Side-chain replacements in an antibody Fv directed at a bacterial GTPase

The surface covered by the binder consisted mainly of a helix and the loop that follows it, on a GTPase from a Synergistaceae bacterium. The helix mixed nonpolar and charged side chains, and the loop carried several charges beside a tryptophan and an isoleucine. All structures and outcomes described here were computed, and none came from an experiment.

Target sequence: MKIADTVCLILTPGMGDDVQIMKAGIMEIADVFVVNKADKEGADKVAADVQVMLKMIGEREWIPPVALVSSNKNTGVDEVREIIKRHGGYLRSSEEGKRRRWSQLEMEVEAILRGEISQLVENAWKERKSDEVMEDLSSRRANPYTLAGEIMHKVVK

Starting Fv: VH: QVQLQQSGPELVRPGVSVKISCKGSGHTDTLHLLHWVRQSHVKSLEWIGVILPQLGETNYNQRFKGKATMTVDKSSSTAYLELARLTSEDSAIYYCSRDNSSESDDMEYWGQGTTLTVSS VL: DIMLTQSPLSLPVSLGDQASISCRSSQGPPHSNTQVTQEWYLQKPGQSPKLLIYKISNRASGVPDRFSGSGSGTDFILKISRVEAEDLGVYYCFQYYYSKYTFGGGTKLEIK

Folding the sequences together gives this model.
């Protein structure tokens, strides 16, 4: 499981939009909340508001941690890294992780199949295409649906 | 200073609805959870549900779905608990309580309670 | 449904005794890093409940240091090191995780 599978939502004090994030439904997608600029006034309030909002989300085995980070003071970054590692471990051993892995594999298989079929179609059209065929199509002596059907019959054997 | 003031006692007949209010400071300025809890002579404390007043989001105890409805009037900083199709089993003291959102202190502030008596 | 079972239901004591109240949850967290919020409340006659302990072991403001909470997983304990008259009443445990909120049935602390 790659670390890139973890959804981190980054919040900054003074933006005034932490309540709007709840309305947008983003709270249910995030696996980790990071409050940036933790040395700024209001960082603790943003973290507290996120904790309150987390009490209202539906059932999840993984309750997203909230971490305070200050890039200016270089604090909290190691904590975030450890949280992401723990989430990776959670995904490897949980039903949620299994569902994510299976969905990703399904998408990969579909993408490979689509790519291979697309290449076969491109090659088949390239072999059939000519000025004569295009003139027949333009003059309506040939039908695009009939021609595509003929090409597809050769591609799918 | 957080204070929660609840509406007065209610004496009602079975089958009607009642609406209990809880007025407090700070419901419009900060994110806080507001809980509704009841206590009967027969049962201990029962958690009814929680509302996030700024957003109107609610979470109900399954036992009270269809029985209880929580709402908020933001303009008056007043929360409401409506109870429908009342029976004698709904006779209880009903409390509102507010958590402290700063560190996750749940139900730090309590209203004085509203006594509901449902009698035939 | 999560159920909290308190034990004992009634706890008679003499003033100055140590008291211990148990709270057991019917469900534990499904993963080791799932946070469980567990609290203790005291209700004296004619009063609203009052928060004593939050986050398992933190004393609420104004709560004497003779109160301590502990526990993990499904088992939580409230201890009172030296019971005073003002400690008498009904103690309730309260817990949530995954947005499921539940009170225990209560434990009455009373004089022998």
């Amino acid at each position: 499981m790659k670390i890139a599978d973890t959804v981190c939502l980054i919040l900054t004090p003074g933006m005034g939009d932490d309540v709007q994030i709840m309305k947008a439904g983003i709270m249910e997608i995030a696996d980790v909340f990071v409050v940036n600029k933790a040395d700024k006034e209001g960082a603790d309030k943003v973290a507290a508001d996120v904790q309150v909002m987390l009490k209202m989300i539906g059932e999840r085995e993984w309750i997203p941690p909230v971490a305070l980070v200050s890039s200016n003071k270089n604090t909290g970054v190691d904590e975030v890294r450890e949280i992401i590692k723990r989430h990776g471990g959670y995904l490897r051993s949980s039903e949620e992780g299994k569902r994510r892995r299976w969905s990703q594999l399904e998408m990969e298989v579909e993408a490979i199949l689509r790519g291979e079929i697309s290449q076969l179609v491109e090659n088949a059209w390239k072999e059939r295409k000519s000025d004569e065929v295009m003139e027949d199509l333009s003059s309506r002596r040939a039908n695009p649906y009939t021609l595509a059907g003929e090409i597809m019959h050769k591609v799918v054997k | 200073q957080v204070q929660l003031q609840q509406s007065g006692p209610e004496l009602v007949r079975p089958g009607v609805s009642v609406k209990i209010s809880c007025k407090g400071s700070g419901h419009t300025d900060t994110l806080h959870l507001l809980h509704w809890v009841r206590q009967s002579h027969v049962k201990s404390l029962e958690w009814i549900g929680v509302i996030l007043p700024q957003l109107g989001e609610t979470n109900y105890n399954q036992r009270f779905k269809g029985k209880a409805t929580m709402t908020v009037d933001k303009s008056s900083s007043t929360a409401y608990l409506e109870l429908a199709r009342l029976t004698s089993e709904d006779s209880a003291i009903y409390y509102c309580s507010r958590d402290n959102s700063s560190e996750s202190d749940d139900m730090e502030y309590w209203g004085q309670g509203t006594t509901l008596t449902v009698s035939s | 449904d999560i159920m909290l079972t308190q034990s004992p239901l009634s706890l008679p004591v003499s003033l100055g005794d140590q008291a211990s109240i148990s709270c057991r949850s019917s469900q534990g967290p499904p993963h080791s890093n799932t946070q469980v919020t567990q609290e203790w409340y005291l209700q004296k006659p004619g009063q609203s409940p009052k928060l004593l302990i939050y986050k398992i072991s933190n004393r609420a403001s104004g709560v004497p240091d003779r109160f301590s909470g502990s526990g993990s997983g499904t088992d939580f304990i409230l201890k009172i090191s030296r019971v005073e008259a003002e400690d008498l009443g009904v103690y309730y445990c309260f817990q949530y995780y995954y947005s499921k909120y539940t009170f225990g049935g209560g434990t009455k602390l009373e004089i022998k």

Residues are numbered sequentially along each chain, not by an antibody convention. At the start, heavy-chain L31, L33, V50 and L52 lay against the helix, between them covering target V52, M53 and M56, while the light chain reached along the loop from target I57 to I63. Each mutant was made from, and compared with, the best design so far, called the incumbent.

The first mutant, heavy-chain S102D with light-chain N33S, was expected to bind about as well as the starting design, which remained the incumbent. Heavy-chain S102 had only grazed target A48, and the aspartate found no steady partner. Light-chain N33 had rested on target W62, whereas the smaller serine brushed W62, R86 and Y90. Neither original side chain appeared essential at this stage.

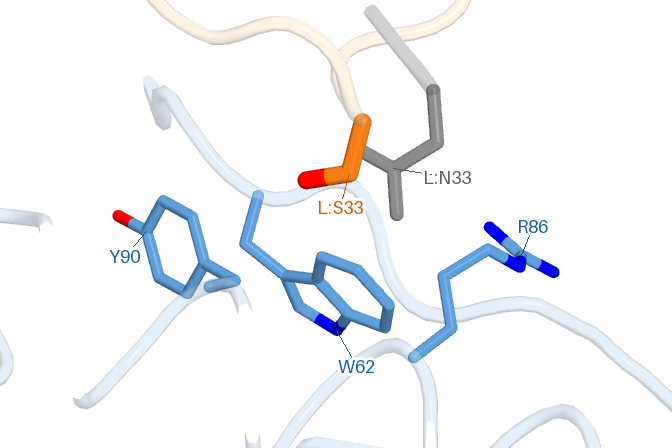
Light-chain N33S near target W62, R86 and Y90, with the old side chain gray, the new one orange and target residues blue. Each close-up shows one of several predicted models, with close polar atoms joined by dashes; a bond that most other predictions lack is treated as absent in the text.

Heavy-chain L33F with heavy-chain S104I was expected to be a much weaker binder and was discarded. L33 had fitted against target V52, K55 and M56, while S104 had hardly reached K55. The mutant could not be placed reliably on the target, so its contacts were unknown. A rigid phenyl ring may have been too bulky for the leucine's place, although the isoleucine could also have contributed.

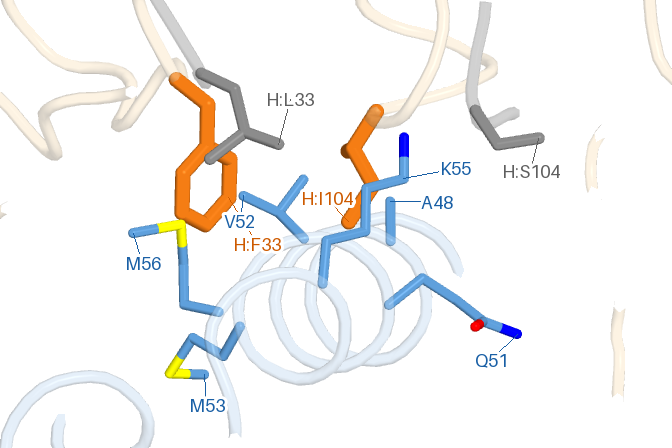
Heavy-chain L33F and S104I laid onto the earlier pose, near target V52, K55 and M56.

Combining heavy-chain L33E and D106Q gave a mutant expected to be a weaker binder, again leaving the incumbent in place. Its position on the target was uncertain. Glutamate would have brought a charge against target V52 and M56, plausibly a cost that nearby K55 could not repay. Heavy-chain D106 had been only a marginal neighbor of that lysine, but its replacement also removed a complementary charge.

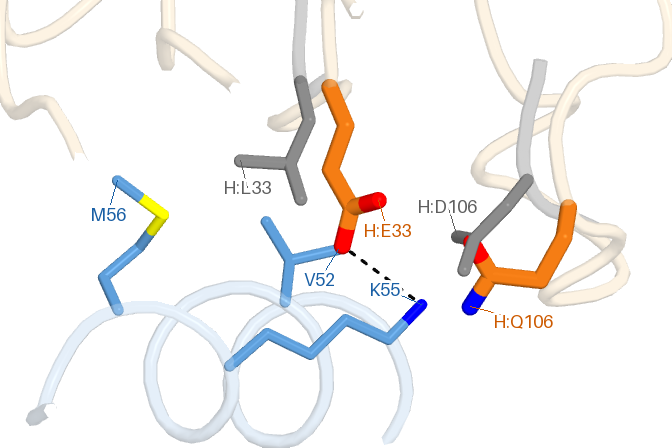
Heavy-chain L33E and D106Q with target V52, K55 and M56.

With light-chain S32P and Y98N, the Fv was expected to be a stronger binder, and this mutant became the incumbent. Light-chain Y98 had lain across target R60, E61 and I63. The asparagine instead touched E59 and I63 and hydrogen-bonded to the backbone of R60. Light-chain position 32 had no steady contact before or after, but proline may have stiffened its loop, where N33 gained a hydrogen bond to target R86. A salt bridge from heavy-chain D99 to target K55 was lost. The benefit could not be divided between the replacements.

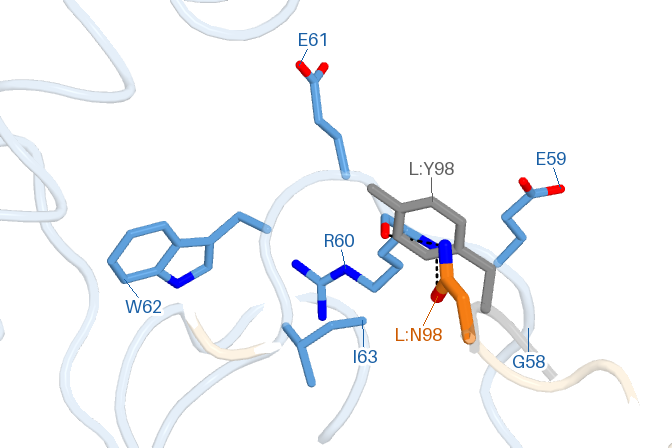
Light-chain Y98N beside target E59, R60, E61 and I63.

Heavy-chain V50L and light-chain Y101V together were expected to make a weaker binder and were not kept. The leucine met target M56 as the valine had, but heavy-chain E57 lost its contact with that methionine. Light-chain Y101 had skimmed target K55, and its replacement made no lasting contact. Crowding around M56 by the longer leucine was one possible explanation.

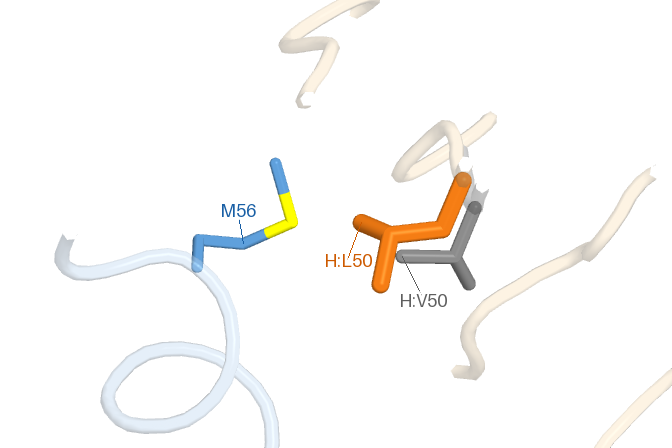
Heavy-chain V50L next to target M56.

A much weaker binder was expected from heavy-chain D29P with heavy-chain N59F, and the pair was dropped. The backbone of D29 had hydrogen-bonded to target K45, and N59 had hydrogen-bonded to the backbone of target K55. No dependable arrangement of the complex emerged for the mutant. Proline restricts the backbone and lacks an amide hydrogen, and a phenylalanine side chain cannot replace asparagine's hydrogen bond, so either could have been responsible.

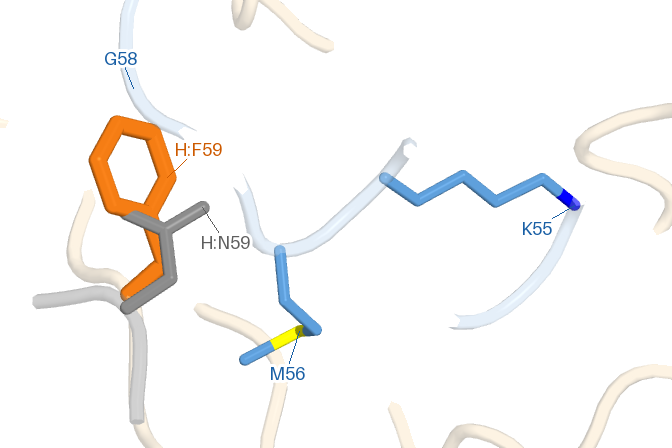
Heavy-chain N59F near target K55, M56 and G58.

The mutant carrying light-chain N33D and N98D was expected to be a weaker binder and did not displace the incumbent. Light-chain N33 had contacted target W62, I63 and P65, with hydrogen bonds to the I63 backbone and to R86. Aspartate formed a salt bridge with R86 but gave up the rest. Light-chain D98 lost the bond to the target R60 backbone and placed its negative charge near target E59. Repulsion and the loss of the amide hydrogen-bond donors probably outweighed the new ion pair.

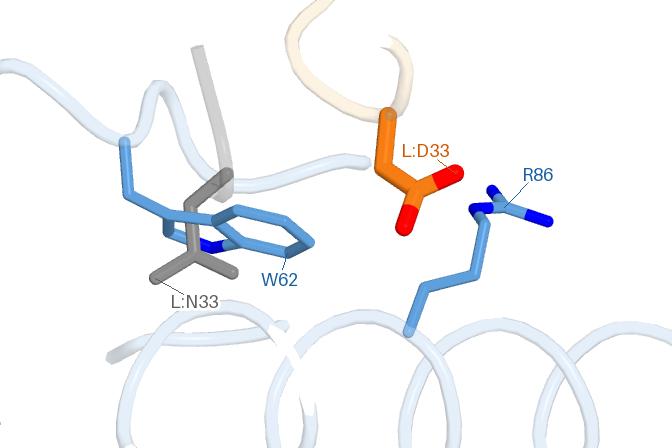
Light-chain N33D with target W62 and R86, the old binder laid onto the new pose.

Heavy-chain S102Y with light-chain S99G left the expected binding essentially unchanged, and neither was carried forward. The tyrosine rested on target A48, as the serine did in the incumbent. Light-chain S99 had hydrogen-bonded to the backbone of target G58, whereas glycine merely brushed I57 and G58. Both replacements may have been neutral, or a gain may have canceled a loss.

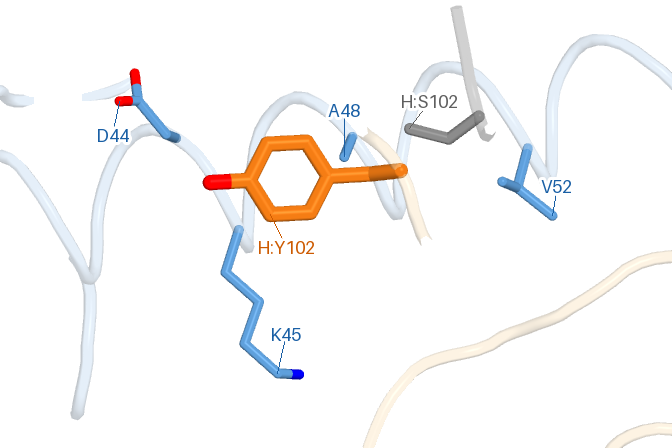
Heavy-chain S102Y near target D44, K45, A48 and V52.

Heavy-chain L33Q with light-chain N98D was expected to be a far weaker binder and was rejected. With no trustworthy placement of the Fv, the fate of the contacts of heavy-chain L33 with target V52, K55 and M56, and of light-chain N98 with the target loop, could not be read. Aromatic, acidic and neutral polar replacements of L33 had now all accompanied an uncertain complex. This suggested a need for a nonpolar side chain of about leucine's size, although none had been tested alone.

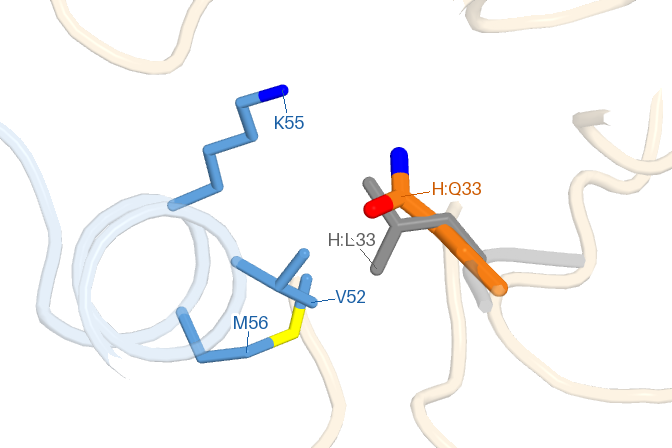
Heavy-chain L33Q laid onto the earlier pose, with target V52, K55 and M56.

Heavy-chain S101P and light-chain H31Y produced a mutant expected to be a stronger binder, and it took over as incumbent. Light-chain H31 had scarcely reached target E61. The longer tyrosine lay against target W62 and R86 and hydrogen-bonded to the I63 backbone, combining a broad ring with a polar tip. Heavy-chain P101 lightly touched target A48 and V52, where serine had made no steady contact, and may have steadied its own loop. The salt bridge to target K55 passed from heavy-chain D105 to D106. Either replacement could have supplied the gain.

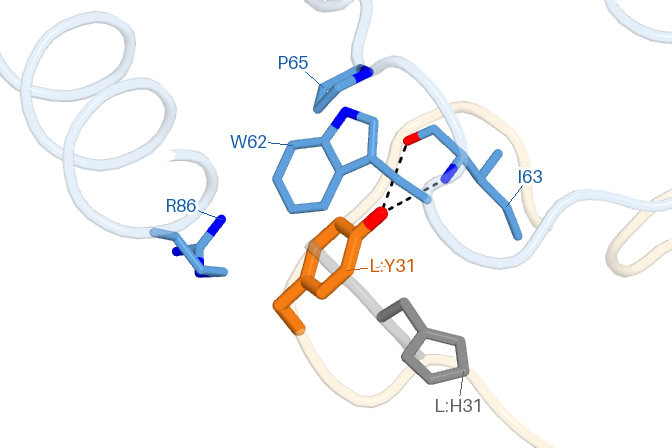
Light-chain H31Y with target W62, I63, P65 and R86, the old binder laid onto the new pose.

No real change in binding was expected from heavy-chain L55E with heavy-chain T58M, so the incumbent stood. L55 had been in faint contact with target K23, yet the glutamate settled against V19 without forming a salt bridge. Heavy-chain position 58 only skirted target M56, whether threonine or methionine. Both sites seemed to lie at a tolerant edge of the interface.

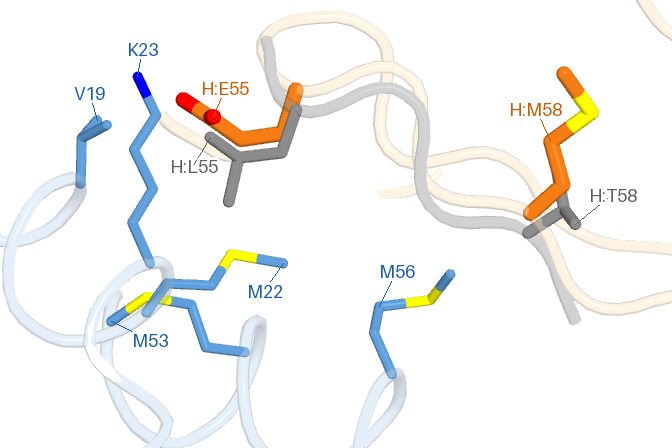
Heavy-chain L55E and T58M near target V19, K23 and M56.

Heavy-chain S102Y, now paired with light-chain N98L, was expected to give a stronger binder, and the mutant became the new incumbent. Where serine had lacked a steady contact in this background, the tyrosine spread over target D44, K45 and A48. Light-chain L98 kept contact with target E59 but surrendered R60, including the backbone hydrogen bond, and I63. Meanwhile light-chain Y31 left target R86, reached Y90 and gained a bond to the E61 backbone. The added helix coverage was a plausible benefit, but S102Y had brought no net gain alongside light-chain S99G, so it could not take sole credit.

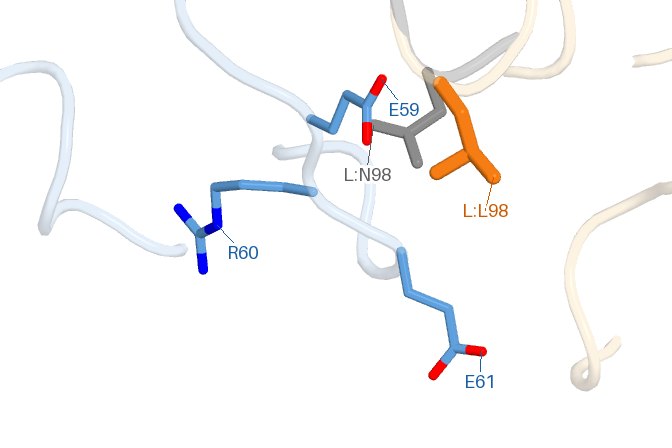
Light-chain N98L beside target E59, R60 and E61, the old binder laid onto the new pose.

Heavy-chain V50E with light-chain Y101E was expected to be a much weaker binder and was set aside. Heavy-chain V50 had by then only a light contact with target M56, and the glutamate pressed against that methionine. Light-chain E101 lost the tyrosine's slight contact with target K55 and made no salt bridge. Heavy-chain D99 regained its bridge to K55, but heavy-chain P101 left target V52. Burying a carboxylate against a nonpolar side chain was a likely cost.

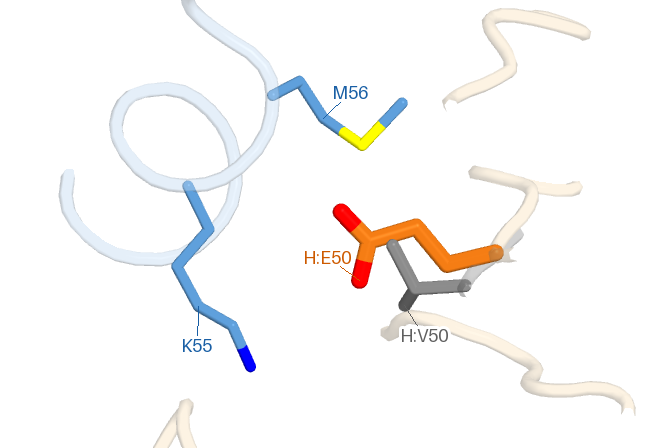
Heavy-chain V50E with target K55 and M56.

The light-chain pair Y31R and Y101F was expected to be neither stronger nor weaker as a binder and was not adopted. Arginine lost the tyrosine's contacts with target W62 and Y90 and its bonds to the E61 and I63 backbone, only grazing S93. Light-chain F101 sat more fully on target K55, and light-chain Q35 gained a hydrogen bond to target Q51. These gains may have compensated, or Y31 may have mattered less than its contacts implied.

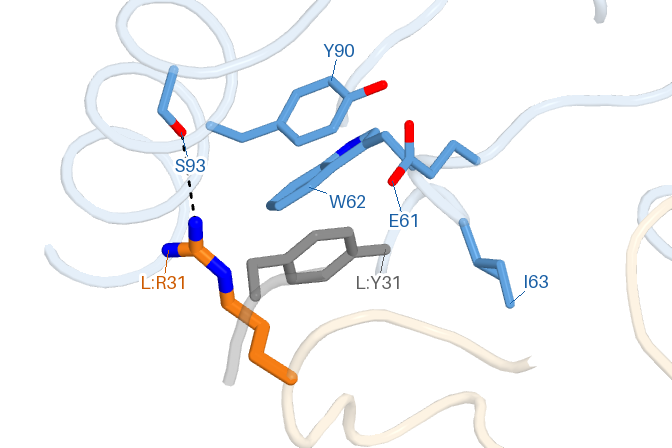
Light-chain Y31R near target E61, W62, I63, Y90 and S93.

For heavy-chain L52I with heavy-chain E57I, expected binding stayed level, and the incumbent was retained. Heavy-chain I52 covered target V52 and M56 just as leucine had. Heavy-chain I57 made fuller contact with M56 than the glutamate, but the extra nonpolar contact brought no evident advantage.

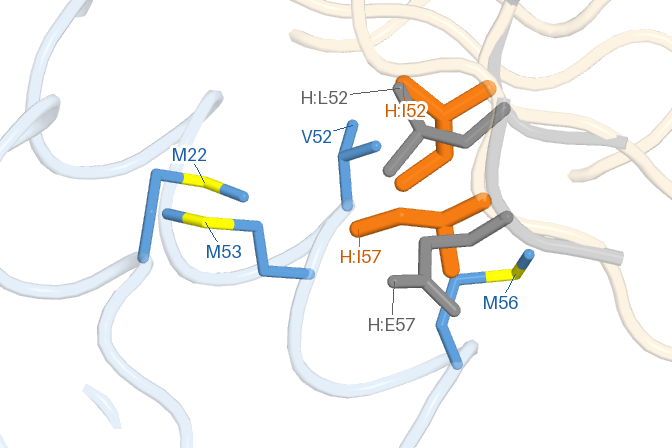
Heavy-chain L52I and E57I around target V52, M53 and M56.

Heavy-chain L52V with light-chain Y101G was expected to be an equally good binder, and the incumbent again stayed. The shorter valine still reached target V52 and M56, while glycine gave up the tyrosine's faint contact with target K55. Heavy-chain L33 lost contact with M56 as heavy-chain V50 and N59 gained it. The apparent tolerance of both glycine and phenylalanine at light-chain position 101 pointed to heavy-chain position 50 as the likelier source of the two earlier losses involving these sites.

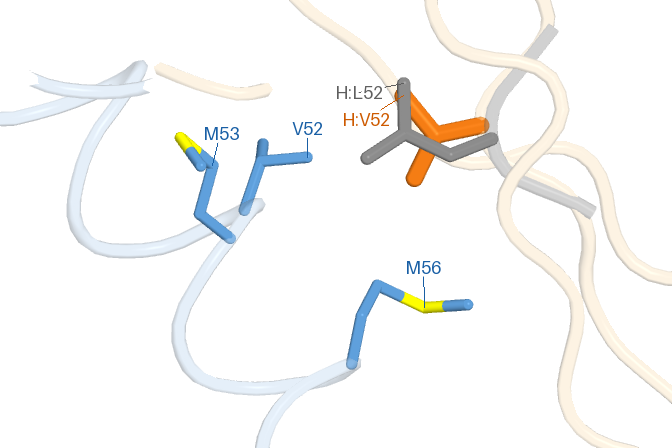
Heavy-chain L52V against target V52, M53 and M56.

The best design therefore carried heavy-chain S101P and S102Y with light-chain H31Y, S32P and Y98L, the last reached by way of asparagine. It was expected to be a much stronger binder than the starting Fv, although its modeled interface was only moderately certain.

Final Fv: VH: QVQLQQSGPELVRPGVSVKISCKGSGHTDTLHLLHWVRQSHVKSLEWIGVILPQLGETNYNQRFKGKATMTVDKSSSTAYLELARLTSEDSAIYYCSRDNPYESDDMEYWGQGTTLTVSS VL: DIMLTQSPLSLPVSLGDQASISCRSSQGPPYPNTQVTQEWYLQKPGQSPKLLIYKISNRASGVPDRFSGSGSGTDFILKISRVEAEDLGVYYCFQYYLSKYTFGGGTKLEIK

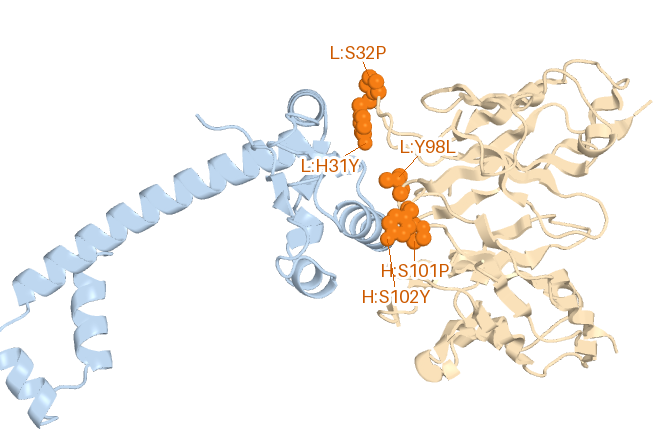
The final complex, with the target pale blue, the binder pale orange and the side chains that differ from the start shown as orange spheres.

Overall, the predictions favored aliphatic side chains over target V52, M53 and M56, supplied by heavy-chain L31, L33 and L52. Leucine was the safest choice at heavy-chain position 33 and valine at 50, whereas position 52 accepted leucine, isoleucine or valine. Around this core, the favored design placed heavy-chain P101 on target V52 and heavy-chain Y102 over D44, K45 and A48. Target K55 was met by an acidic side chain, heavy-chain D106, and by light-chain Y96, which bonded to its backbone. Along the target loop, the predictions favored an uncharged light-chain residue 98 beside E59, and tyrosine at light-chain position 31 suited W62 and the exposed backbone without proving indispensable.

Subject to the caution that every replacement was tested in a pair, the predictions argued against added bulk or polarity at heavy-chain positions 33 and 50, against an acid near target E59, and against disturbing the hydrogen bonds of heavy-chain D29 and N59 together. A new salt bridge did not by itself signal a stronger predicted binder.